A protein surface that mixes tyrosine rings with charged and small polar side chains poses a chemical problem: a binder has to cover the rings while leaving the polar groups with partners or with water. The target here, a putative integron gene cassette protein from bacteria, presents such a surface. All structures and binding effects described here are computed, not measured.

The target sequence: MMTTARDVAEWMAAQFATTTYIYQETIVYKIKNEFGADFVYSNASGNLAIGKDVLKEFRKLTEGVVIWERSEKAWRKLRPNETYKGRQAD

The starting design, a 71-residue minibinder: NNKNKTLKERIRDFLIKIVKGLIDTQKTIIKIVKSILKKLGVSKEKQADIEAPLYMILTAIKEIKQALRAQ

The predicted pose of the binder on its target:
């Protein structure tokens, strides 16, 4: 059975069971270590980046529940008193 | 300067400031390591293997920051 981009995205979302924030610059190395190089790539700046298909699946899984916080360069769940206003927040 | 803050909150904010400094230091270490590995011609696979624990350290420091913020 081959690992799919959906499988990796599900693993990413599962990390919220033990952490409030998922930092993009860090989780990408965990993805490479856990699932291999097929799910990451080196971007134009030479930094390791999460595969586009993985991010597509992650966005689908977390629609309405998880936001990107620009100041932290990380994803987090909405807080109990927050209303979803789109995928990004400052 | 947060005039309405308690002493506990002032100490927390000071600790957060210190932890932010540690984050900046770790980011600098990562930049230096990446530069050296590139200059030495280390394969991208081995570069990622060496860099990964440095990013794990960075995340740990950021998690301390978030735990202090939750106080």
């Amino acid at each position: 059975m081959m690992t799919t981009a959906r499988d990796v995205a599900e693993w990413m979302a599962a990390q919220f069971a033990t952490t409030t924030y998922i930092y993009q610059e860090t989780i990408v190395y965990k993805i490479k270590n856990e699932f291999g190089a097929d799910f990451v790539y080196s971007n134009a700046s030479g930094n390791l980046a999460i595969g586009k298909d993985v991010l597509k699946e992650f966005r689908k899984l977390t629609e309405g529940v998880v936001i990107w916080e620009r100041s932290e360069k990380a994803w987090r769940k909405l807080r109990p008193n927050e209303t979803y206003k789109g995928r990004q927040a400052d | 300067n947060n005039k309405n803050k308690t002493l506990k909150e002032r100490i927390r904010d000071f600790l957060i400031k210190i932890v932010k400094g540690l984050i900046d230091t770790q980011k600098t270490i990562i930049k230096i390591v990446k530069s050296i590995l590139k200059k030495l011609g280390v394969s991208k696979e081995k570069q990622a293997d060496i860099e990964a624990p440095l990013y794990m350290i960075l995340t740990a420091i950021k998690e301390i920051k978030q735990a202090l913020r939750a106080q």

The binder meets the target mainly through its second helix, which runs from target K32 and Y29, past T26 and E25, to Y23, Y21 and E72. From the first helix, binder K34 reaches target N47. Each step edits the running best, initially the starting design.

Is the T59R variant predicted to be a stronger or weaker binder than the running best?

Result: Much weaker. Binder T59, in the middle of the interface, rests against target Y23 and T26 and hydrogen-bonds to T26. With arginine, the binder cannot be placed reliably, which suggests that a long, charged side chain does not fit here.

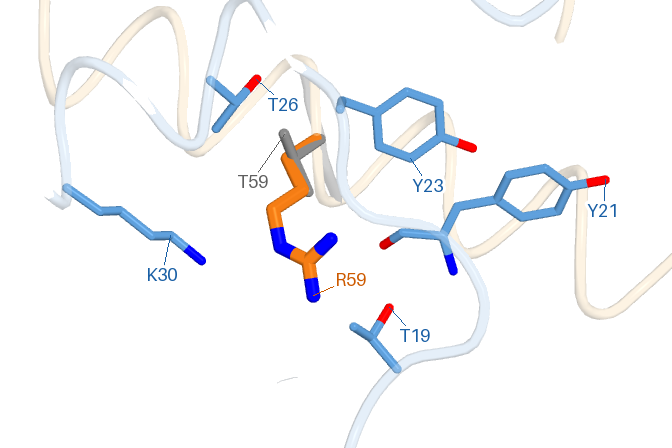
T59R overlaid on the earlier pose near target Y23 and T26, with the old side chain gray, the new one orange and target residues blue. The close-ups each come from a single predicted structure, whose polar contacts are dashed; some don't hold up in repeat predictions, and the text doesn't count them.

Is Q66G predicted to improve on the running best?

Result: No, it is a step backward. Binder Q66, late in the second helix, lies against target Y21 and hydrogen-bonds to Y23 and E72. Glycine has no side chain to do this and tends to loosen helices; either could explain why no dependable binding arrangement emerges.

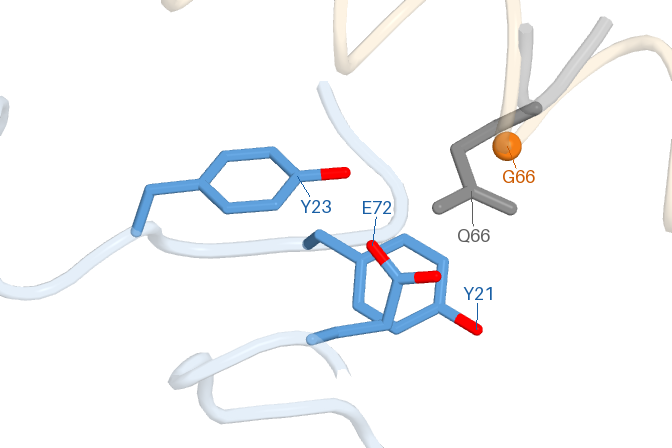
Q66G beside target Y21, Y23 and E72.

How should K44R rank against the running best in predicted binding?

Result: Above it, and the edit is carried forward. Binder K44, early in the second helix, only grazes target S42, whereas arginine forms a hydrogen bond with it. The longer reach and multiple donors of arginine probably make this serine easier to engage.

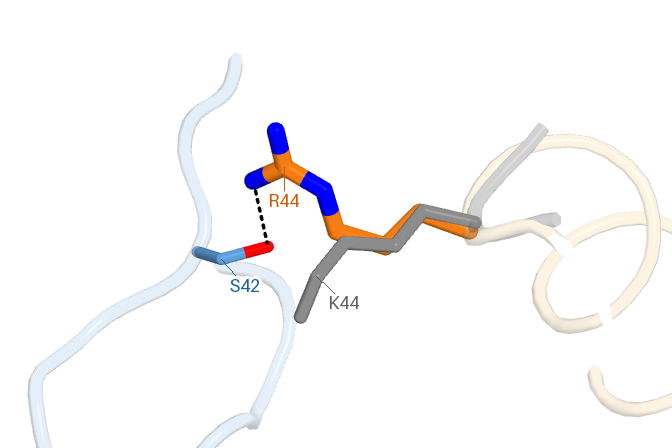
K44R beside target S42.

Is M56Q a gain, a loss or neutral for modelled binding?

Result: Neutral, so methionine stays. Binder M56 sits against target T26 and K30. Glutamine just brushes T26, and the bond from binder R44 to target S42 disappears. The contacts do not explain why these losses cost so little.

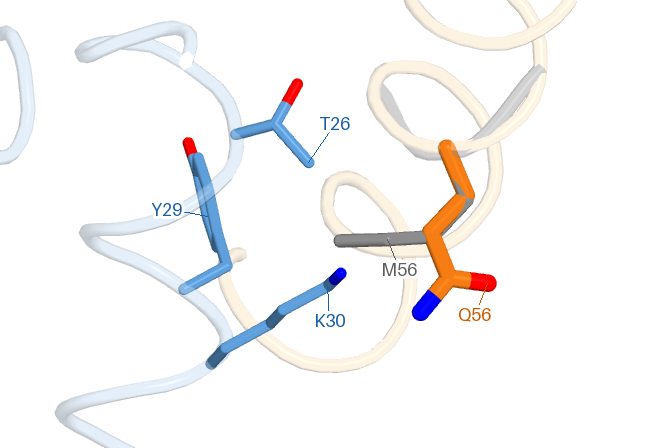
M56Q with target T26, Y29 and K30.

Can M56F be expected to benefit engagement of the target?

Result: Yes, greatly, and it joins K44R in the running best. Phenylalanine keeps the contacts with target T26 and K30 and adds Y29, while neighbouring binder Y55 settles against T26. A broad, rigid ring seems to cover this face of the target helix better than flexible methionine or glutamine.

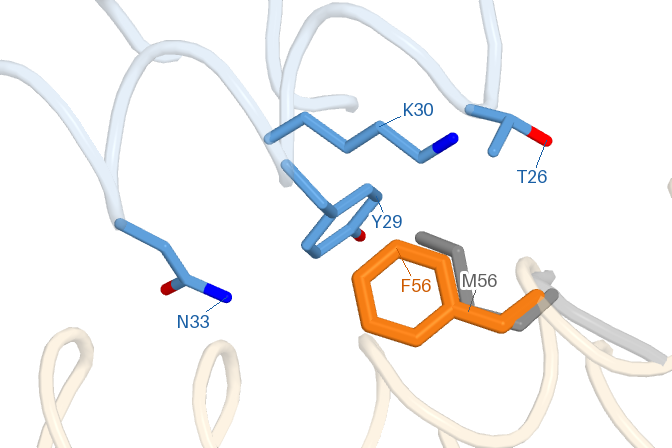
M56F with target T26, Y29, K30 and N33.

Does L58H make a stronger or weaker predicted binder?

Result: Neither; it is about on par, and leucine stays. Binder L58 skims target E25, while histidine lies against it and makes a hydrogen bond. Other contacts appear, including binder E63 with target Y23, but binder E45 and A48 lose target K32, and binder E51 loses its bond to Y29. The gains and losses may cancel.

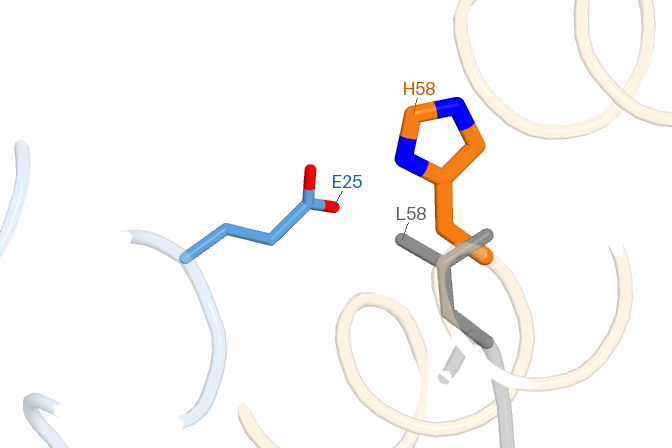
L58H beside target E25.

Is R44K predicted to be an improvement, now that F56 is present?

Result: No, a large step backward. Restoring lysine reduces the hydrogen bond with target S42 to a faint touch, and binder Y55 loses its packing against target T26. Arginine is thus favored with either methionine or phenylalanine at binder position 56.

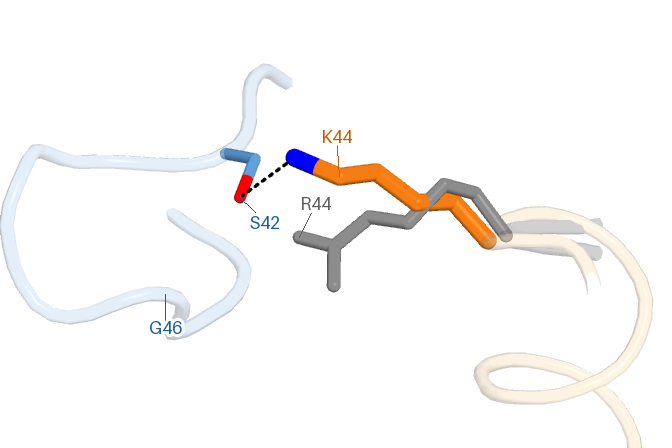
R44K near target S42 and G46.

Where does E51Y rank against the running best in computed binding?

Result: Far below it. Binder E51 leans on target Y29 and hydrogen-bonds to it. With tyrosine, the binder docks differently and the new ring scarcely reaches target T26. The original arrangement may have no room for another ring beside Y29.

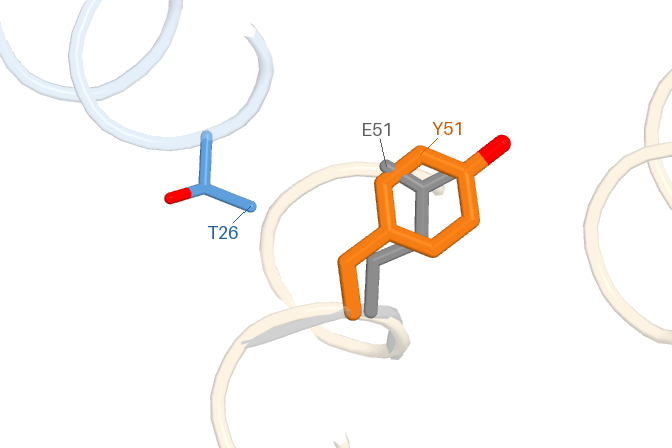
E51Y near target T26, with the old binder overlaid on the new pose.

Should E51I be labelled a predicted gain, a loss or neutral?

Result: A loss. The binder again shifts, and isoleucine meets target T26 in place of glutamate's contacts with Y29. Both replacements suggest that glutamate helps set the docking position, though its hydrogen bond alone is an unlikely reason, since L58H loses that bond at no net cost.

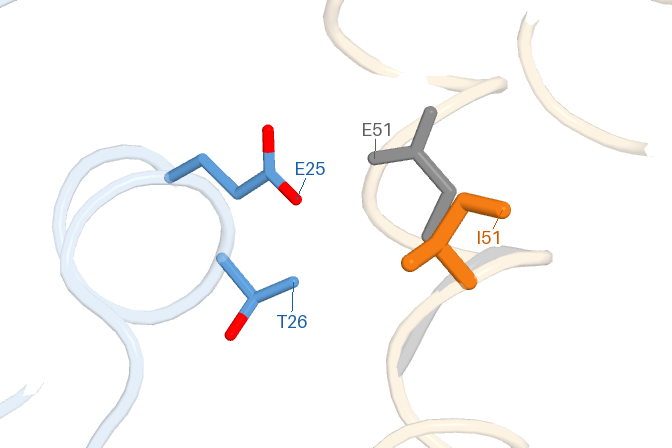
E51I near target E25 and T26, with the old binder overlaid on the new pose.

Can Q66W be regarded as beneficial for predicted binding?

Result: No, it is highly detrimental. Glutamine's contacts with target Y21, Y23 and E72 vanish, and tryptophan lies against target R79 in an altered pose. The bulky indole probably cannot occupy the polar niche that suits the amide.

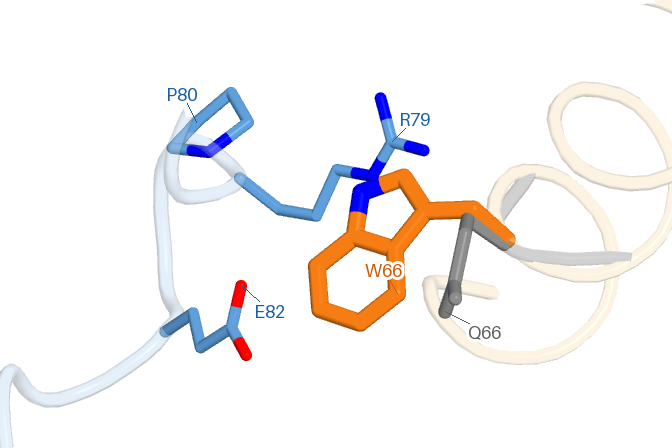
Q66W near target R79, P80 and E82, with the old binder overlaid on the new pose.

Is the K62Y variant expected to bind more strongly or more weakly?

Result: Much more weakly. Binder K62 lies along target Y23 and forms a salt bridge with E25. Tyrosine contacts Y23 and T26 and hydrogen-bonds to E25, but carries no charge. Despite new salt bridges elsewhere, several contacts go, including binder K34's bond to target N47. A neutral hydrogen bond appears to be a poor substitute for this charge pair.

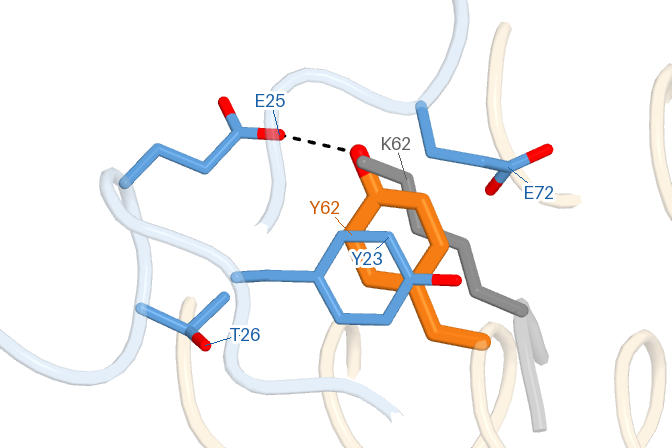
K62Y with target Y23, E25, T26 and E72.

Would K34N be a predicted improvement on the running best?

Result: No, a major setback. Binder K34 hydrogen-bonds to N47 in a target loop, whereas asparagine makes no lasting contact, probably because it is too short to reach from the first helix. Binder R44 also loses target S42, and binder Y55 and F56 lose contacts with T26.

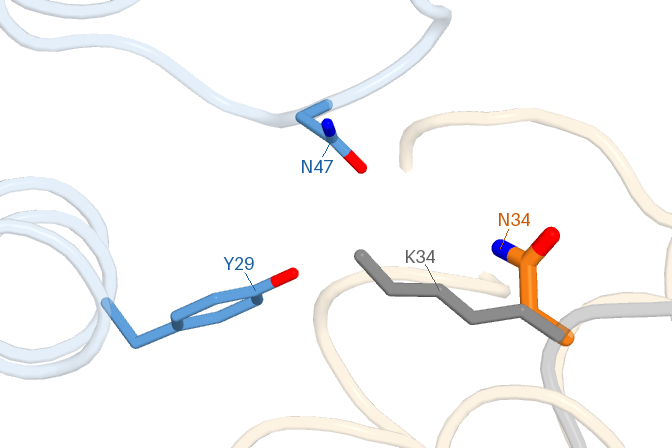
K34N near target Y29 and N47.

How does Q66M rank against the running best in modelled binding?

Result: Far below it. Methionine is close to glutamine in size and touches target Y21 and E72, but the hydrogen bonds to Y23 and E72 are gone. Together with glycine and tryptophan, it points to a need for the polar amide at this position.

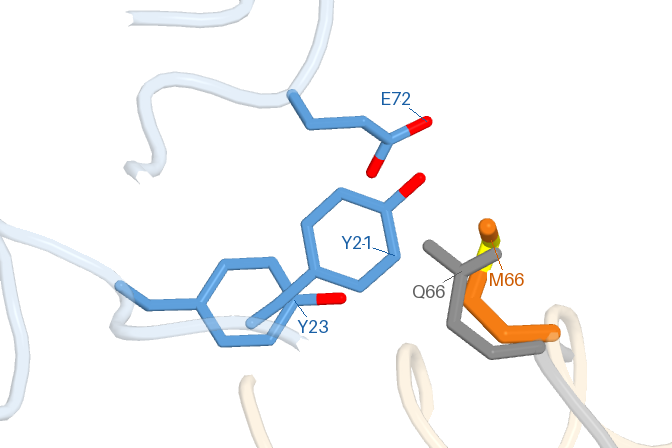
Q66M with target Y21, Y23 and E72.

Does R44P count as a gain, a loss or neutral in the predictions?

Result: A loss. Proline gives up the hydrogen bond to target S42 and finds no stable contact in its place. Like lysine, it probably suffers from missing that bond, although the contacts do not explain why lysine's penalty is larger.

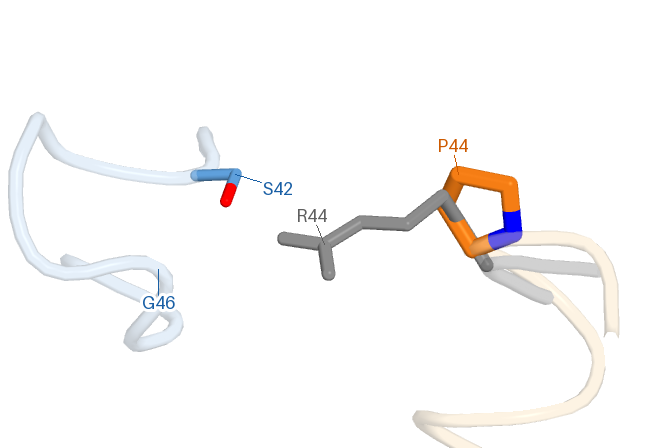
R44P near target S42 and G46.

Is K62W expected to help the binder engage the target?

Result: No, it is very harmful. Tryptophan spreads over target Y21, Y23 and A74 and hydrogen-bonds to E72, but lysine's salt bridge to E25 is lost. So are contacts from binder R44, Y55 and F56. Wider local coverage apparently cannot repay the missing charge and the disturbance along the helix.

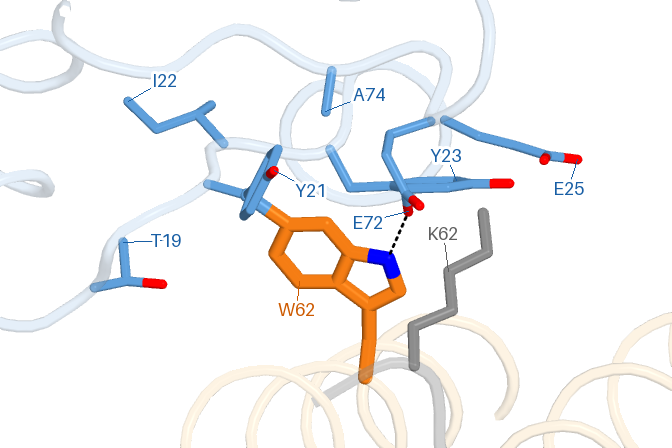
K62W among target Y21, Y23, E25, E72 and A74.

Is the Y55L variant a stronger or weaker binder in the predictions?

Result: Far weaker. Binder Y55 nestles against target E25, T26 and Y29, with a backbone hydrogen bond to T26. Leucine retains only E25 and Y29, and binder R44, A48 and E51 lose contacts too. The tyrosine's larger, flat side chain likely helps seat the whole helix.

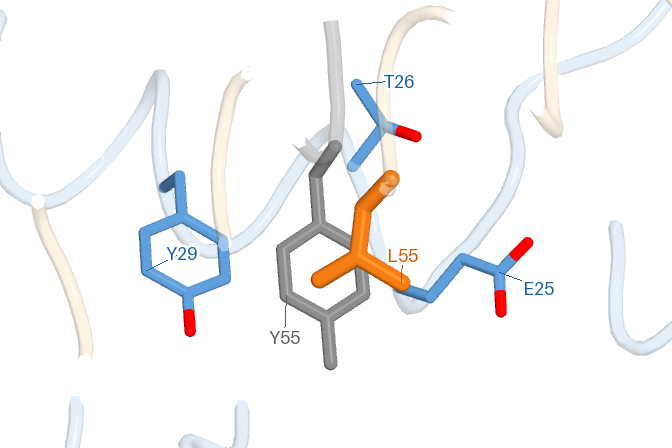
Y55L with target E25, T26 and Y29.

Does A52T improve on the running best in computed binding?

Result: No, it is a long step backward. Binder A52 fits closely against target Y29, while threonine hardly meets it. Binder Y55 and F56 lose contacts with target T26, and binder T59 loses Y23. Although a few contacts form elsewhere, the branched side chain seems to wedge the helices out of their close fit.

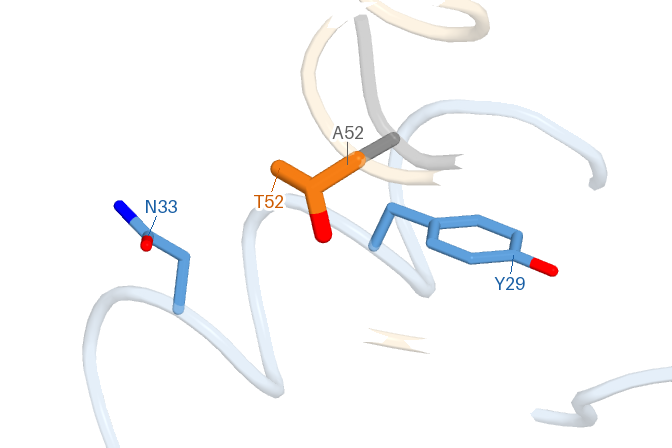
A52T near target Y29 and N33.

Where should K62I be placed relative to the running best in predicted binding?

Result: Far below it. Isoleucine preserves the contact with target Y23 but cannot pair with E25. Tyrosine, tryptophan and isoleucine all lose that salt bridge, along with the backbone bond between binder Y55 and target T26, which argues for a flexible, positive side chain here.

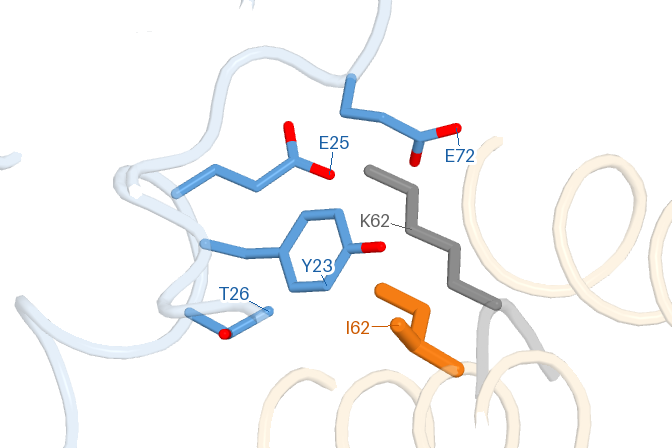
K62I with target Y23, E25, T26 and E72.

Is T59V a gain, a loss or neutral for predicted binding?

Result: A gain, and it is kept. Valine swaps threonine's hydroxyl for a methyl, staying against target Y23 and T26 without the hydrogen bond. Binder K34 gains a bond to the backbone of target G46, and binder D49 replaces E45 as the partner of target K32. Binder A48 leaves K32 and makes a backbone bond with target Y29, as binder E51 loses its own bond to Y29. Given arginine's result, position 59 seems to favor a compact shape, preferably nonpolar.

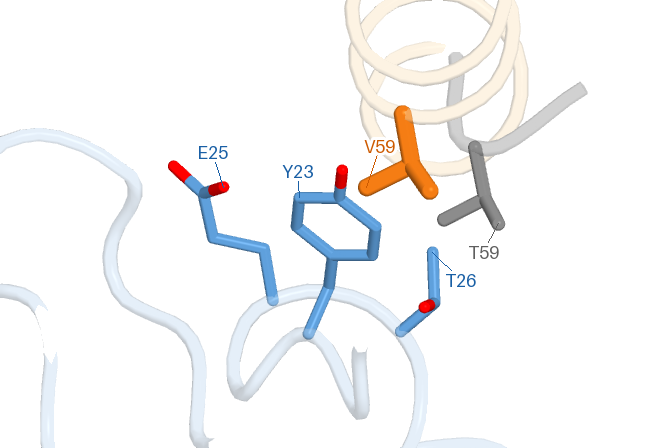
T59V with target Y23, E25 and T26.

The best design overall is K44R/M56F/T59V, predicted to bind far better than the start and with a confidently modelled interface.

Its sequence: NNKNKTLKERIRDFLIKIVKGLIDTQKTIIKIVKSILKKLGVSREKQADIEAPLYFILVAIKEIKQALRAQ

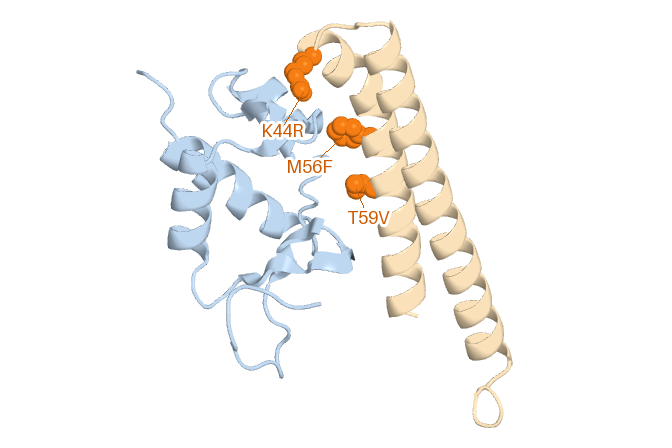
The final complex, with the target pale blue, the binder pale orange and the K44R/M56F/T59V side chains as orange spheres.

For this target, the predictions favor a helix with a closely fitted, largely nonpolar centre. That means aromatic rings at binder positions 55 and 56 over the target stretch from E25 to K30, a small alanine at 52 against target Y29, and a compact valine at 59 against target Y23 and T26.

Around that centre, they favor polar side chains with the reach to meet specific partners: binder K34 for target G46 and N47, binder R44 for target S42, binder K62 for target E25, and binder Q66 for target E72 beside Y21. Salt bridges from binder D49 to target K32 and from binder K65 to target E72 are also present, though no edit tests them directly.

The predictions disfavor extra bulk at binder positions 52 and 59, leucine at 55, shorter side chains at 34 and 44, tyrosine or isoleucine at 51, and loss of the charge at 62 or the amide at 66. Added nonpolar surface helps where it fits the centre, and hurts where it displaces the polar pairings around it.